The target is an archaeal Nmd3 N-terminal domain-containing protein.

Target sequence: MKVKNSNKHPEYFEAILQLRPASPKLIDFIASEIERRPDVKISKIVDFKTGIDIYLTNQRFARSTLAPMIKRKFDGKLTITKALYGRHRQTNKLIYRATILFRLDEESADEDGDNEKQDE

Starting minibinder sequence: NPSLANLEADRRLVARYRSPVADLGREVAEIRRLPPGEVDIEGADRVAADIRRIKRQLRESASRLNNRAQIYFGDFGRQLRAYEELIERAKQ

Structure prediction before any mutation:
Amino acid sequence: MKVKNSNKHPEYFEAILQLRPASPKLIDFIASEIERRPDVKISKIVDFKTGIDIYLTNQRFARSTLAPMIKRKFDGKLTITKALYGRHRQTNKLIYRATILFRLDEESADEDGDNEKQDE
Amino acid sequence: NPSLANLEADRRLVARYRSPVADLGREVAEIRRLPPGEVDIEGADRVAADIRRIKRQLRESASRLNNRAQIYFGDFGRQLRAYEELIERAKQ
Repeated sequence: MKVKNSNKHPEYFEAILQLRPASPKLIDFIASEIERRPDVKISKIVDFKTGIDIYLTNQRFARSTLAPMIKRKFDGKLTITKALYGRHRQTNKLIYRATILFRLDEESADEDGDNEKQDE
Repeated sequence: NPSLANLEADRRLVARYRSPVADLGREVAEIRRLPPGEVDIEGADRVAADIRRIKRQLRESASRLNNRAQIYFGDFGRQLRAYEELIERAKQ
């Protein structure tokens, strides 16, 4: 039971990028690519034992640019779903949200290497 | 203006947390090397308290960070959550 649905104004978002797991190389890549796009905003990040969820304000970037780049660079499975969330109260436009799940293949996590990073 | 000064401040903030998070990971690893009956409970509780303090500081800063910094803070949060769980298991 829980509960705690805060009634504060929710942060706007159009896509959730789910990383399972969140590996250091994947984090560095995503941080670098999003830094190059000042027009894209992150509304929040939620962490789990199994990875992180990154909430993005721009669905087209997430689905059509970032997700394919991740898939080309990393071995894993990409699953994208899209659903109607609601409509914008002032413009009356329909609001769609996408969930983009990227599951790294087991060997991509660098667990065998166990290298400690040398830079601080 | 989201100026260069703001970007640099956020980079410094990320860098400021990198060592403390890594230090906590090493302390947790040391606790985990001990057999279950040999864990120093007071020491483990001090490490857990430090983890909670750092988590709170990250949450208090997160809402104003640029995108890059938010991603690293999210990964720090994931690491700290894992460390908390490992400590609780080691104490049992």

All the structures and binding outcomes here are computed predictions, not measurements.

## Design 1: position 81

We begin on the binder's third helix with Arg81Leu, which is expected to give a stronger binder. Arginine makes a salt bridge and a backbone hydrogen bond with target Asp47. Leucine gives up both but still rests against target Asp47 and Phe48, suggesting that a compact nonpolar side chain suits this spot. We carry it forward.

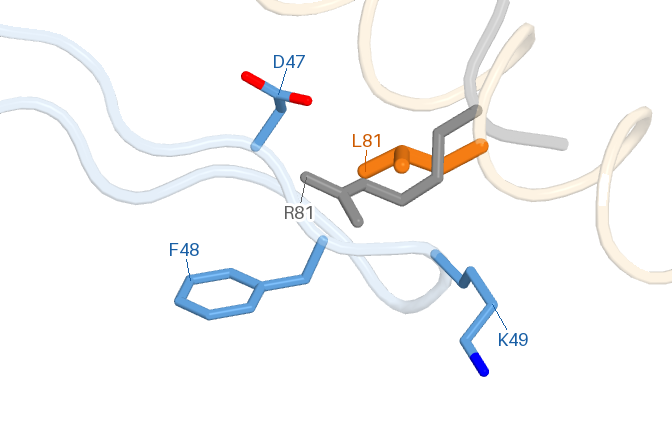
Arg81Leu beside target Asp47, Phe48 and Lys49, with the old side chain gray, the new one orange and target residues blue. Each close-up shows one of several predicted models, with close polar atoms joined by dashes; the discussion ignores those that don't recur across predictions.

## Design 2: positions 67 and 68

Asn67His/Arg68His is far inferior by the score to the best design so far. Asn67 normally hydrogen-bonds to the target backbone at Val40 and Ile42, while Arg68 lies against target Ala31 and Glu35. The variant cannot be placed reliably, and we cannot blame either histidine alone.

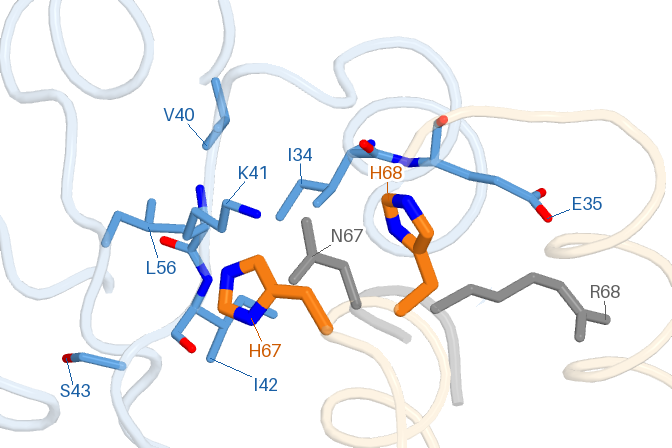
Asn67His/Arg68His laid onto the earlier pose, near target Ile34, Glu35, Val40 and Ile42.

## Design 3: position 70

With Gln70His, we expect a much weaker binder. The side chain leaves target Ile42 for Lys44 and Ile45. Perhaps the rigid ring cannot settle where glutamine does.

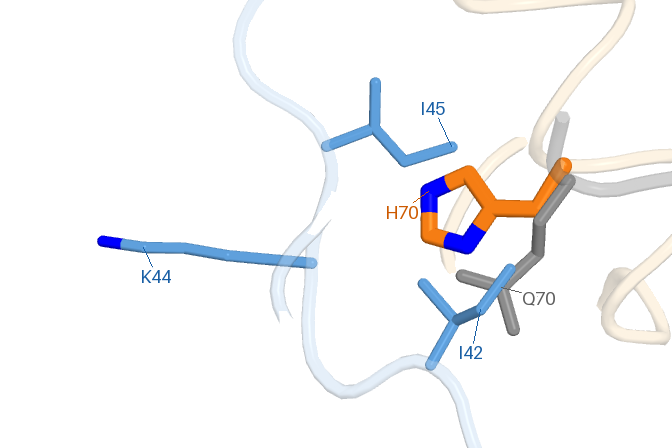
Gln70His with target Ile42, Lys44 and Ile45.

## Design 4: position 75

Asp75Phe comes out inferior by the score. Aspartate touches only target Ile27, whereas phenylalanine also covers Ala22, Ser23 and Pro24. Nearby, binder Arg78 trades contact with target Phe48 for a hydrogen bond to the Lys49 backbone, so the ring may be disturbing its neighbor.

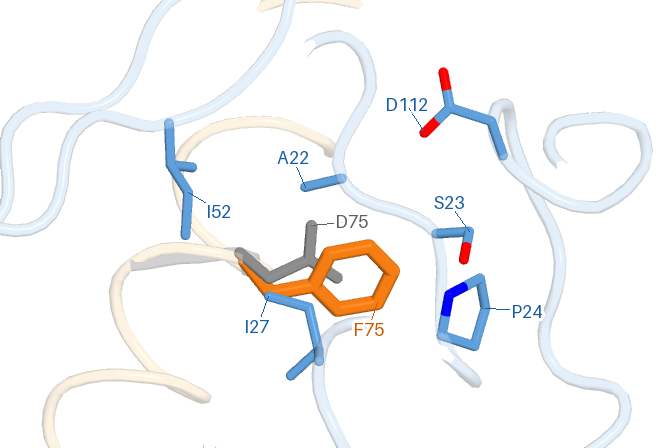
Asp75Phe near target Ala22, Ser23, Pro24 and Ile27.

## Design 5: position 55

Now take Lys55Arg, on the binder's second helix: it is expected to be a much stronger binder. Lysine has no lasting contact with the target, but arginine forms a salt bridge with Asp47, the partner that binder Arg81 once had. Its longer reach and broad charged tip probably make that pairing easier. Arg55 joins Leu81 in the best design so far.

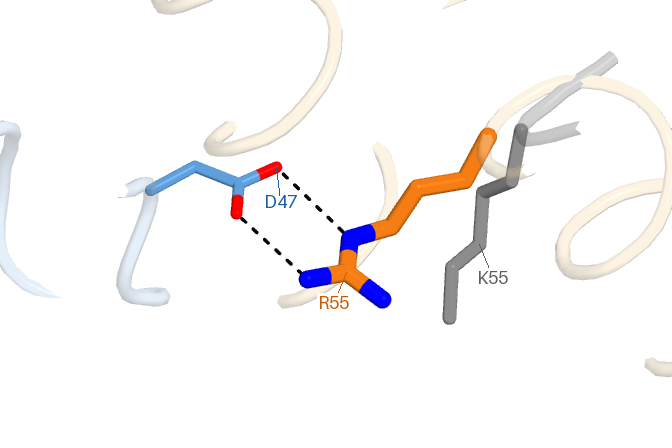
Lys55Arg and target Asp47.

## Design 6: position 75

On this background, Asp75Phe leaves the score about level. The ring extends contact from target Ile27 to Ala22 and Pro24, the binder shifts, and its Arg78 again bonds to the target's Lys49 backbone. Notice that covering more surface is not enough. Aspartate stays.

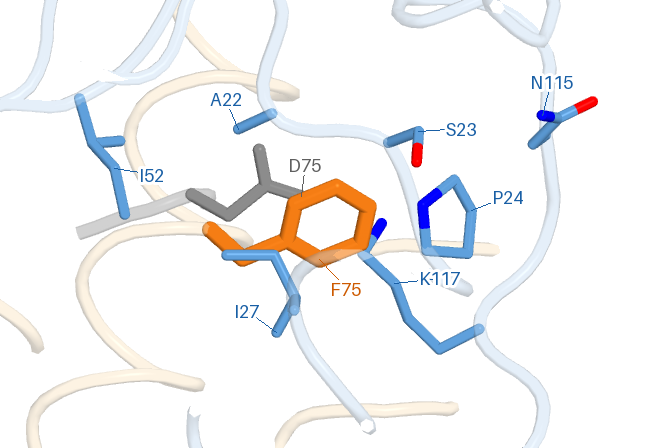
Asp75Phe alongside target Ala22, Pro24, Ile27 and Ile52.

## Design 7: positions 75 and 78

The pair Asp75Phe/Arg78Gln is superior by the score. Phenylalanine spreads over target Ala22 through Pro24 as well as Ile27. Where arginine lay against target Phe48, Lys49 and Gly51, glutamine tucks in by Thr50 and hydrogen-bonds to the backbones of Ala22 and Gly51.

Phenylalanine alone changed little, so replacing Arg78 makes the difference here, possibly because a smaller, uncharged neighbor fits better beside the ring. We have no test of Arg78Gln by itself. Both mutations carry forward.

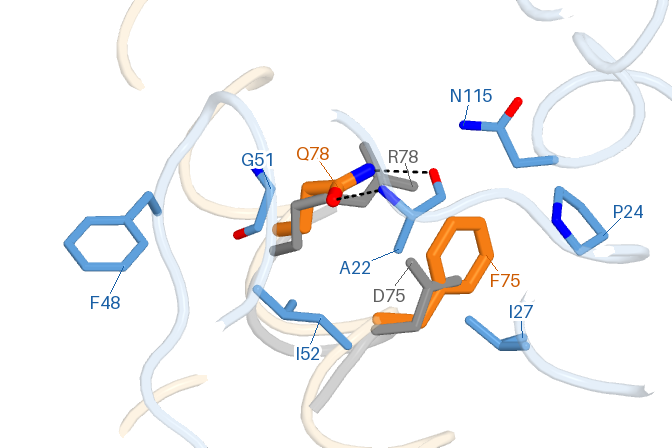
Asp75Phe/Arg78Gln among target Ala22, Pro24, Ile27, Phe48 and Gly51.

## Design 8: position 72

Tyr72Arg is expected to bind about as well as the best design so far. Tyrosine leans on target Ile27 and hydrogen-bonds to Asp28, while arginine only grazes Pro24 and Ile27. A new salt bridge from binder Arg68 to target Asp28 may compensate. We keep tyrosine.

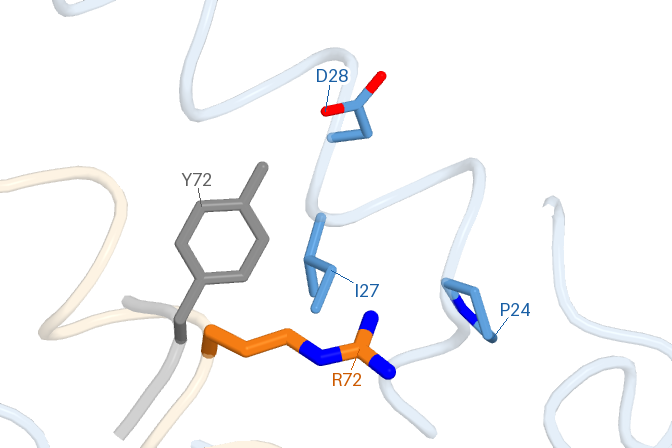
Tyr72Arg with target Pro24, Ile27 and Asp28.

## Design 9: positions 75 and 83

The score hardly moves with Phe75Met/Tyr83Arg. Methionine loses target Ala22 and Ser23 but retains Pro24 and Ile27, which may be sufficient nonpolar contact. Neither residue at binder position 83 steadily touches the target. Binder Arg68 also loses its bonds to target Ser32 and Glu35, as binder Arg11 pairs with that glutamate. Neither mutation is kept.

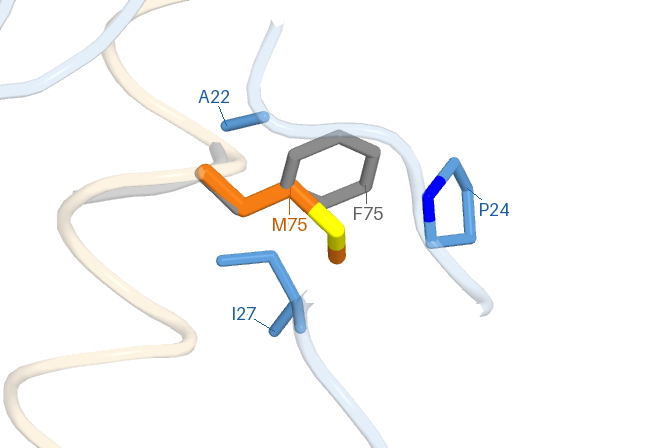
Phe75Met near target Ala22, Pro24 and Ile27, with the old binder laid onto the new pose.

## Design 10: position 79

Gln79Arg makes no appreciable difference to predicted binding. Glutamine has no stable partner, and arginine reaches Gly113 in the target's highly charged tail. That stretch is probably flexible and offers little to grip, so glutamine stays.

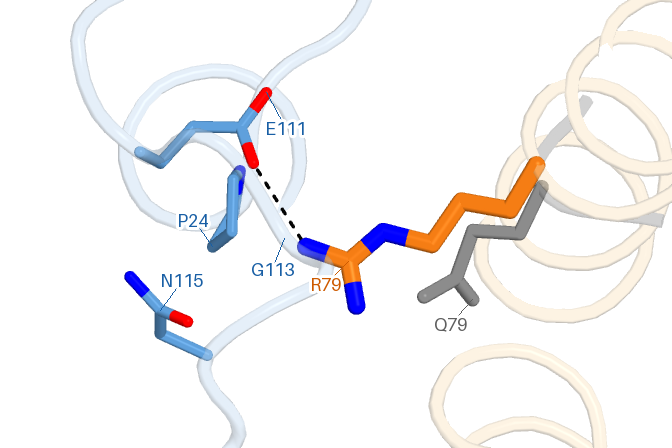
Gln79Arg with target Pro24, Glu111, Gly113 and Asn115.

## Design 11: position 70

Gln70Leu is roughly equal by the score. In the best design so far, glutamine both touches target Ile42 and hydrogen-bonds to its backbone; leucine preserves only the packing. Recall that histidine left Ile42 altogether, so fitting against it may matter more than the bond. We retain glutamine.

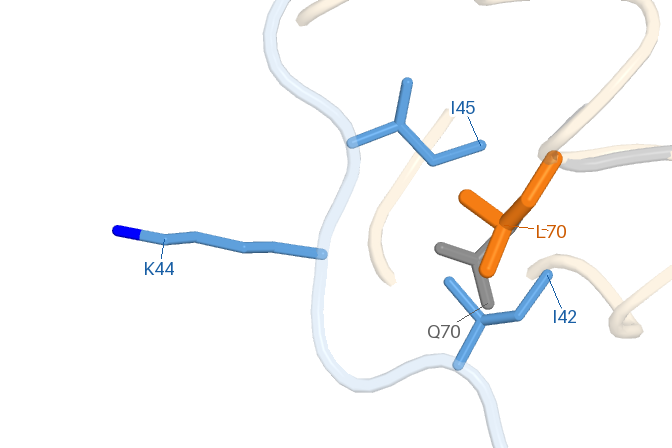
Gln70Leu beside target Ile42, Lys44 and Ile45.

## Design 12: position 78

For Gln78Met, we expect a binder of similar strength. Methionine gives up the backbone hydrogen bonds but still sits against target Ala22, Thr50 and Gly51, and adds Lys49. This suggests that an uncharged side chain that fits is enough. Glutamine remains.

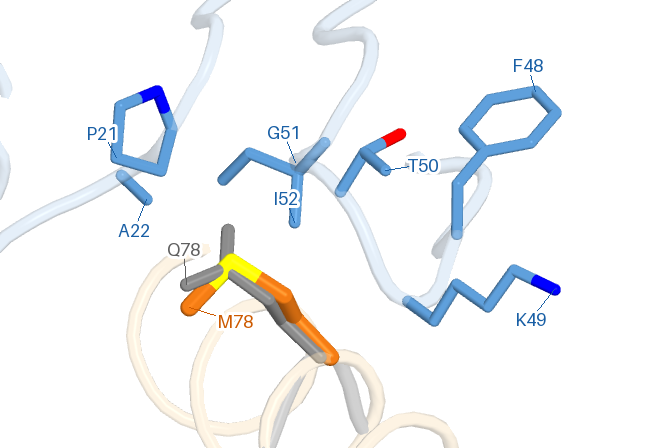
Gln78Met among target Ala22, Lys49, Thr50 and Gly51.

## Design 13: position 68

Arg68Met is expected to be a far weaker binder. Methionine still touches target Ala31 but cannot reproduce the hydrogen bond to Ser32 or the salt bridge to Glu35. Those bonds also vanished in design 9 without a penalty, so they are not the whole explanation. Having a positive charge near this acidic helix may be what counts.

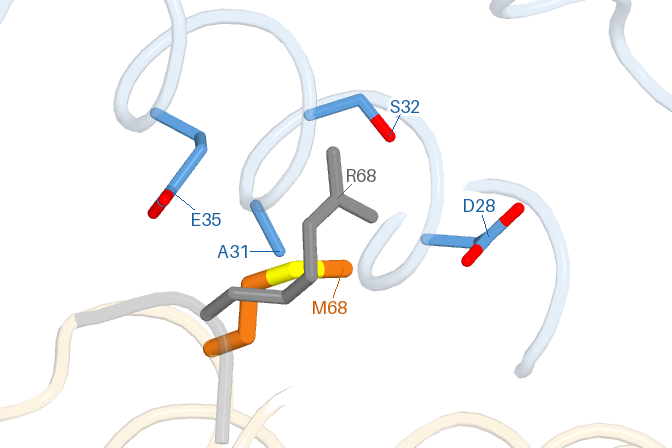
Arg68Met facing target Asp28, Ala31, Ser32 and Glu35.

## Design 14: positions 26 and 77

By the score, Arg26Tyr/Gly77Tyr is greatly inferior. Arg26, on the binder's first helix, has no steady target contact, and Gly77 just brushes target Asp47. A bulky ring replacing glycine could crowd the interface, but the variant has no reliable placement and the two effects cannot be separated.

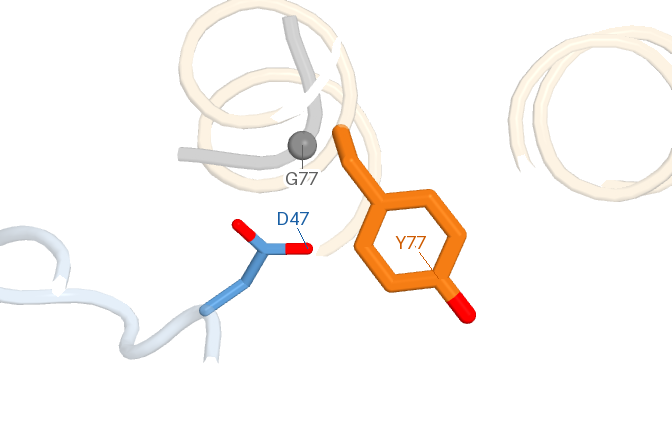
Gly77Tyr and target Asp47.

## Design 15: positions 26 and 71

Arg26His/Ile71Val scores on a par with the best design so far. Binder position 26 stays out of contact. Valine holds on to target Ile27 and Ala31 but no longer reaches Ile30, Ile42 or Ile45. The contacts do not explain why this costs so little. We adopt neither mutation.

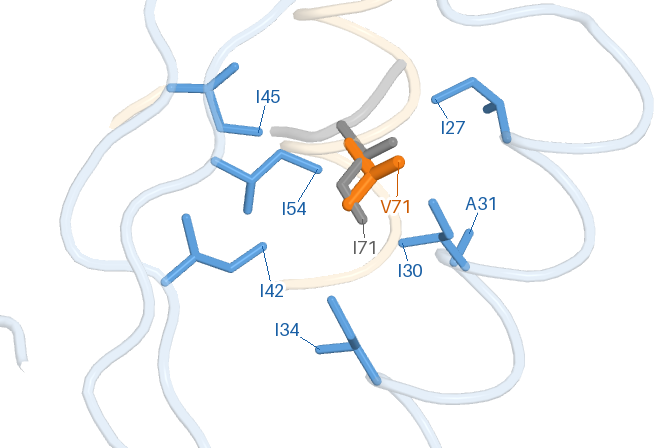
Ile71Val among target Ile27, Ile30, Ala31, Ile42 and Ile45.

## Design 16: position 72

Predicted binding is essentially unchanged by Tyr72His. Like tyrosine, histidine offers a ring to target Ile27 and a hydrogen bond to Asp28, so it appears to do the same job. Tyrosine stays.

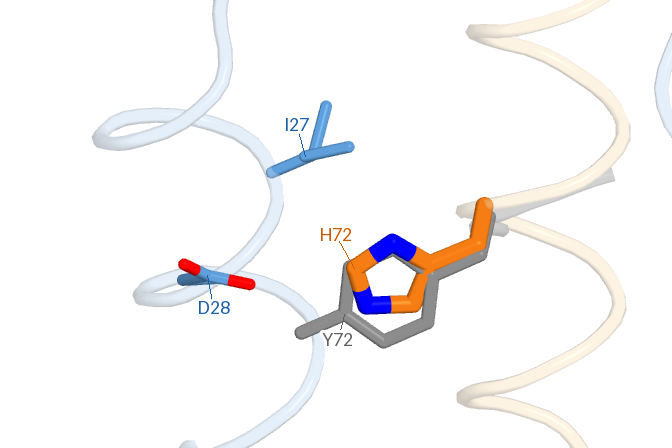
Tyr72His with target Ile27 and Asp28.

## Design 17: position 83

With Tyr83Pro, the design is expected to be a much weaker binder. Neither side chain has a lasting target contact, and arginine was tolerated here in design 9. Proline lacks the backbone hydrogen a helix needs, so it probably distorts the third helix. In keeping with that, binder Gln70 and Gln78 lose their hydrogen bonds to target Ile42 and Ala22, respectively.

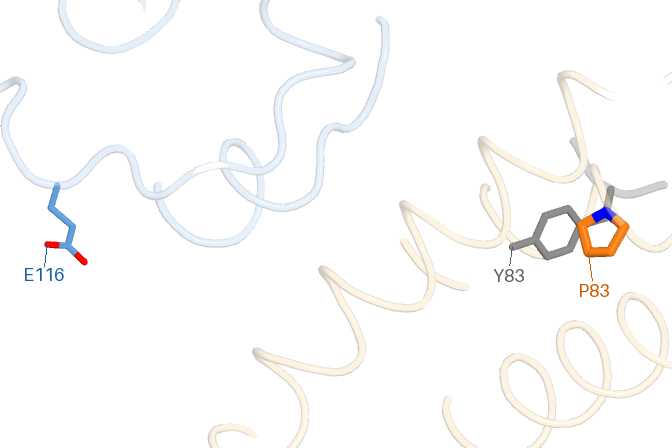
Tyr83Pro and target Glu116.

## What the predictions favor

The best overall is design 7, which carries Lys55Arg/Asp75Phe/Arg78Gln/Arg81Leu. Its interface is confidently modelled, and it is expected to be a far stronger binder than the start.

Its sequence: NPSLANLEADRRLVARYRSPVADLGREVAEIRRLPPGEVDIEGADRVAADIRRIRRQLRESASRLNNRAQIYFGFFGQQLLAYEELIERAKQ

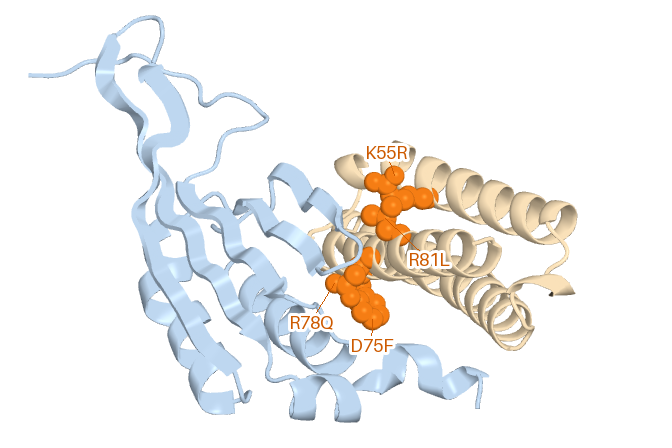
The final complex, with the target pale blue, the binder pale orange and side chains that differ from the start as orange spheres.

So what does this target want? The predictions favor a helix laid across its nonpolar patch around Ile27, Ala31 and Ile42, with arginines meeting the acidic residues on either side. Binder Arg55, reaching from the second helix to target Asp47, and Arg68, facing target Glu35, have the clearest support.

Along the binder's third helix, they favor leucine at 81, and phenylalanine or methionine at 75 together with an uncharged residue at 78. Position 70 takes glutamine or leucine, 71 takes isoleucine or valine, and 72 accepts tyrosine, histidine or arginine. Binder Asn67 bonds to the target backbone and Glu85 pairs with target Lys49, though neither is tested alone.

They disfavor histidine at 70, methionine at 68, proline at 83, and the pairs Asn67His/Arg68His and Arg26Tyr/Gly77Tyr. They also give no reward for phenylalanine at 75 while arginine remains at 78, so those neighbors are best chosen together.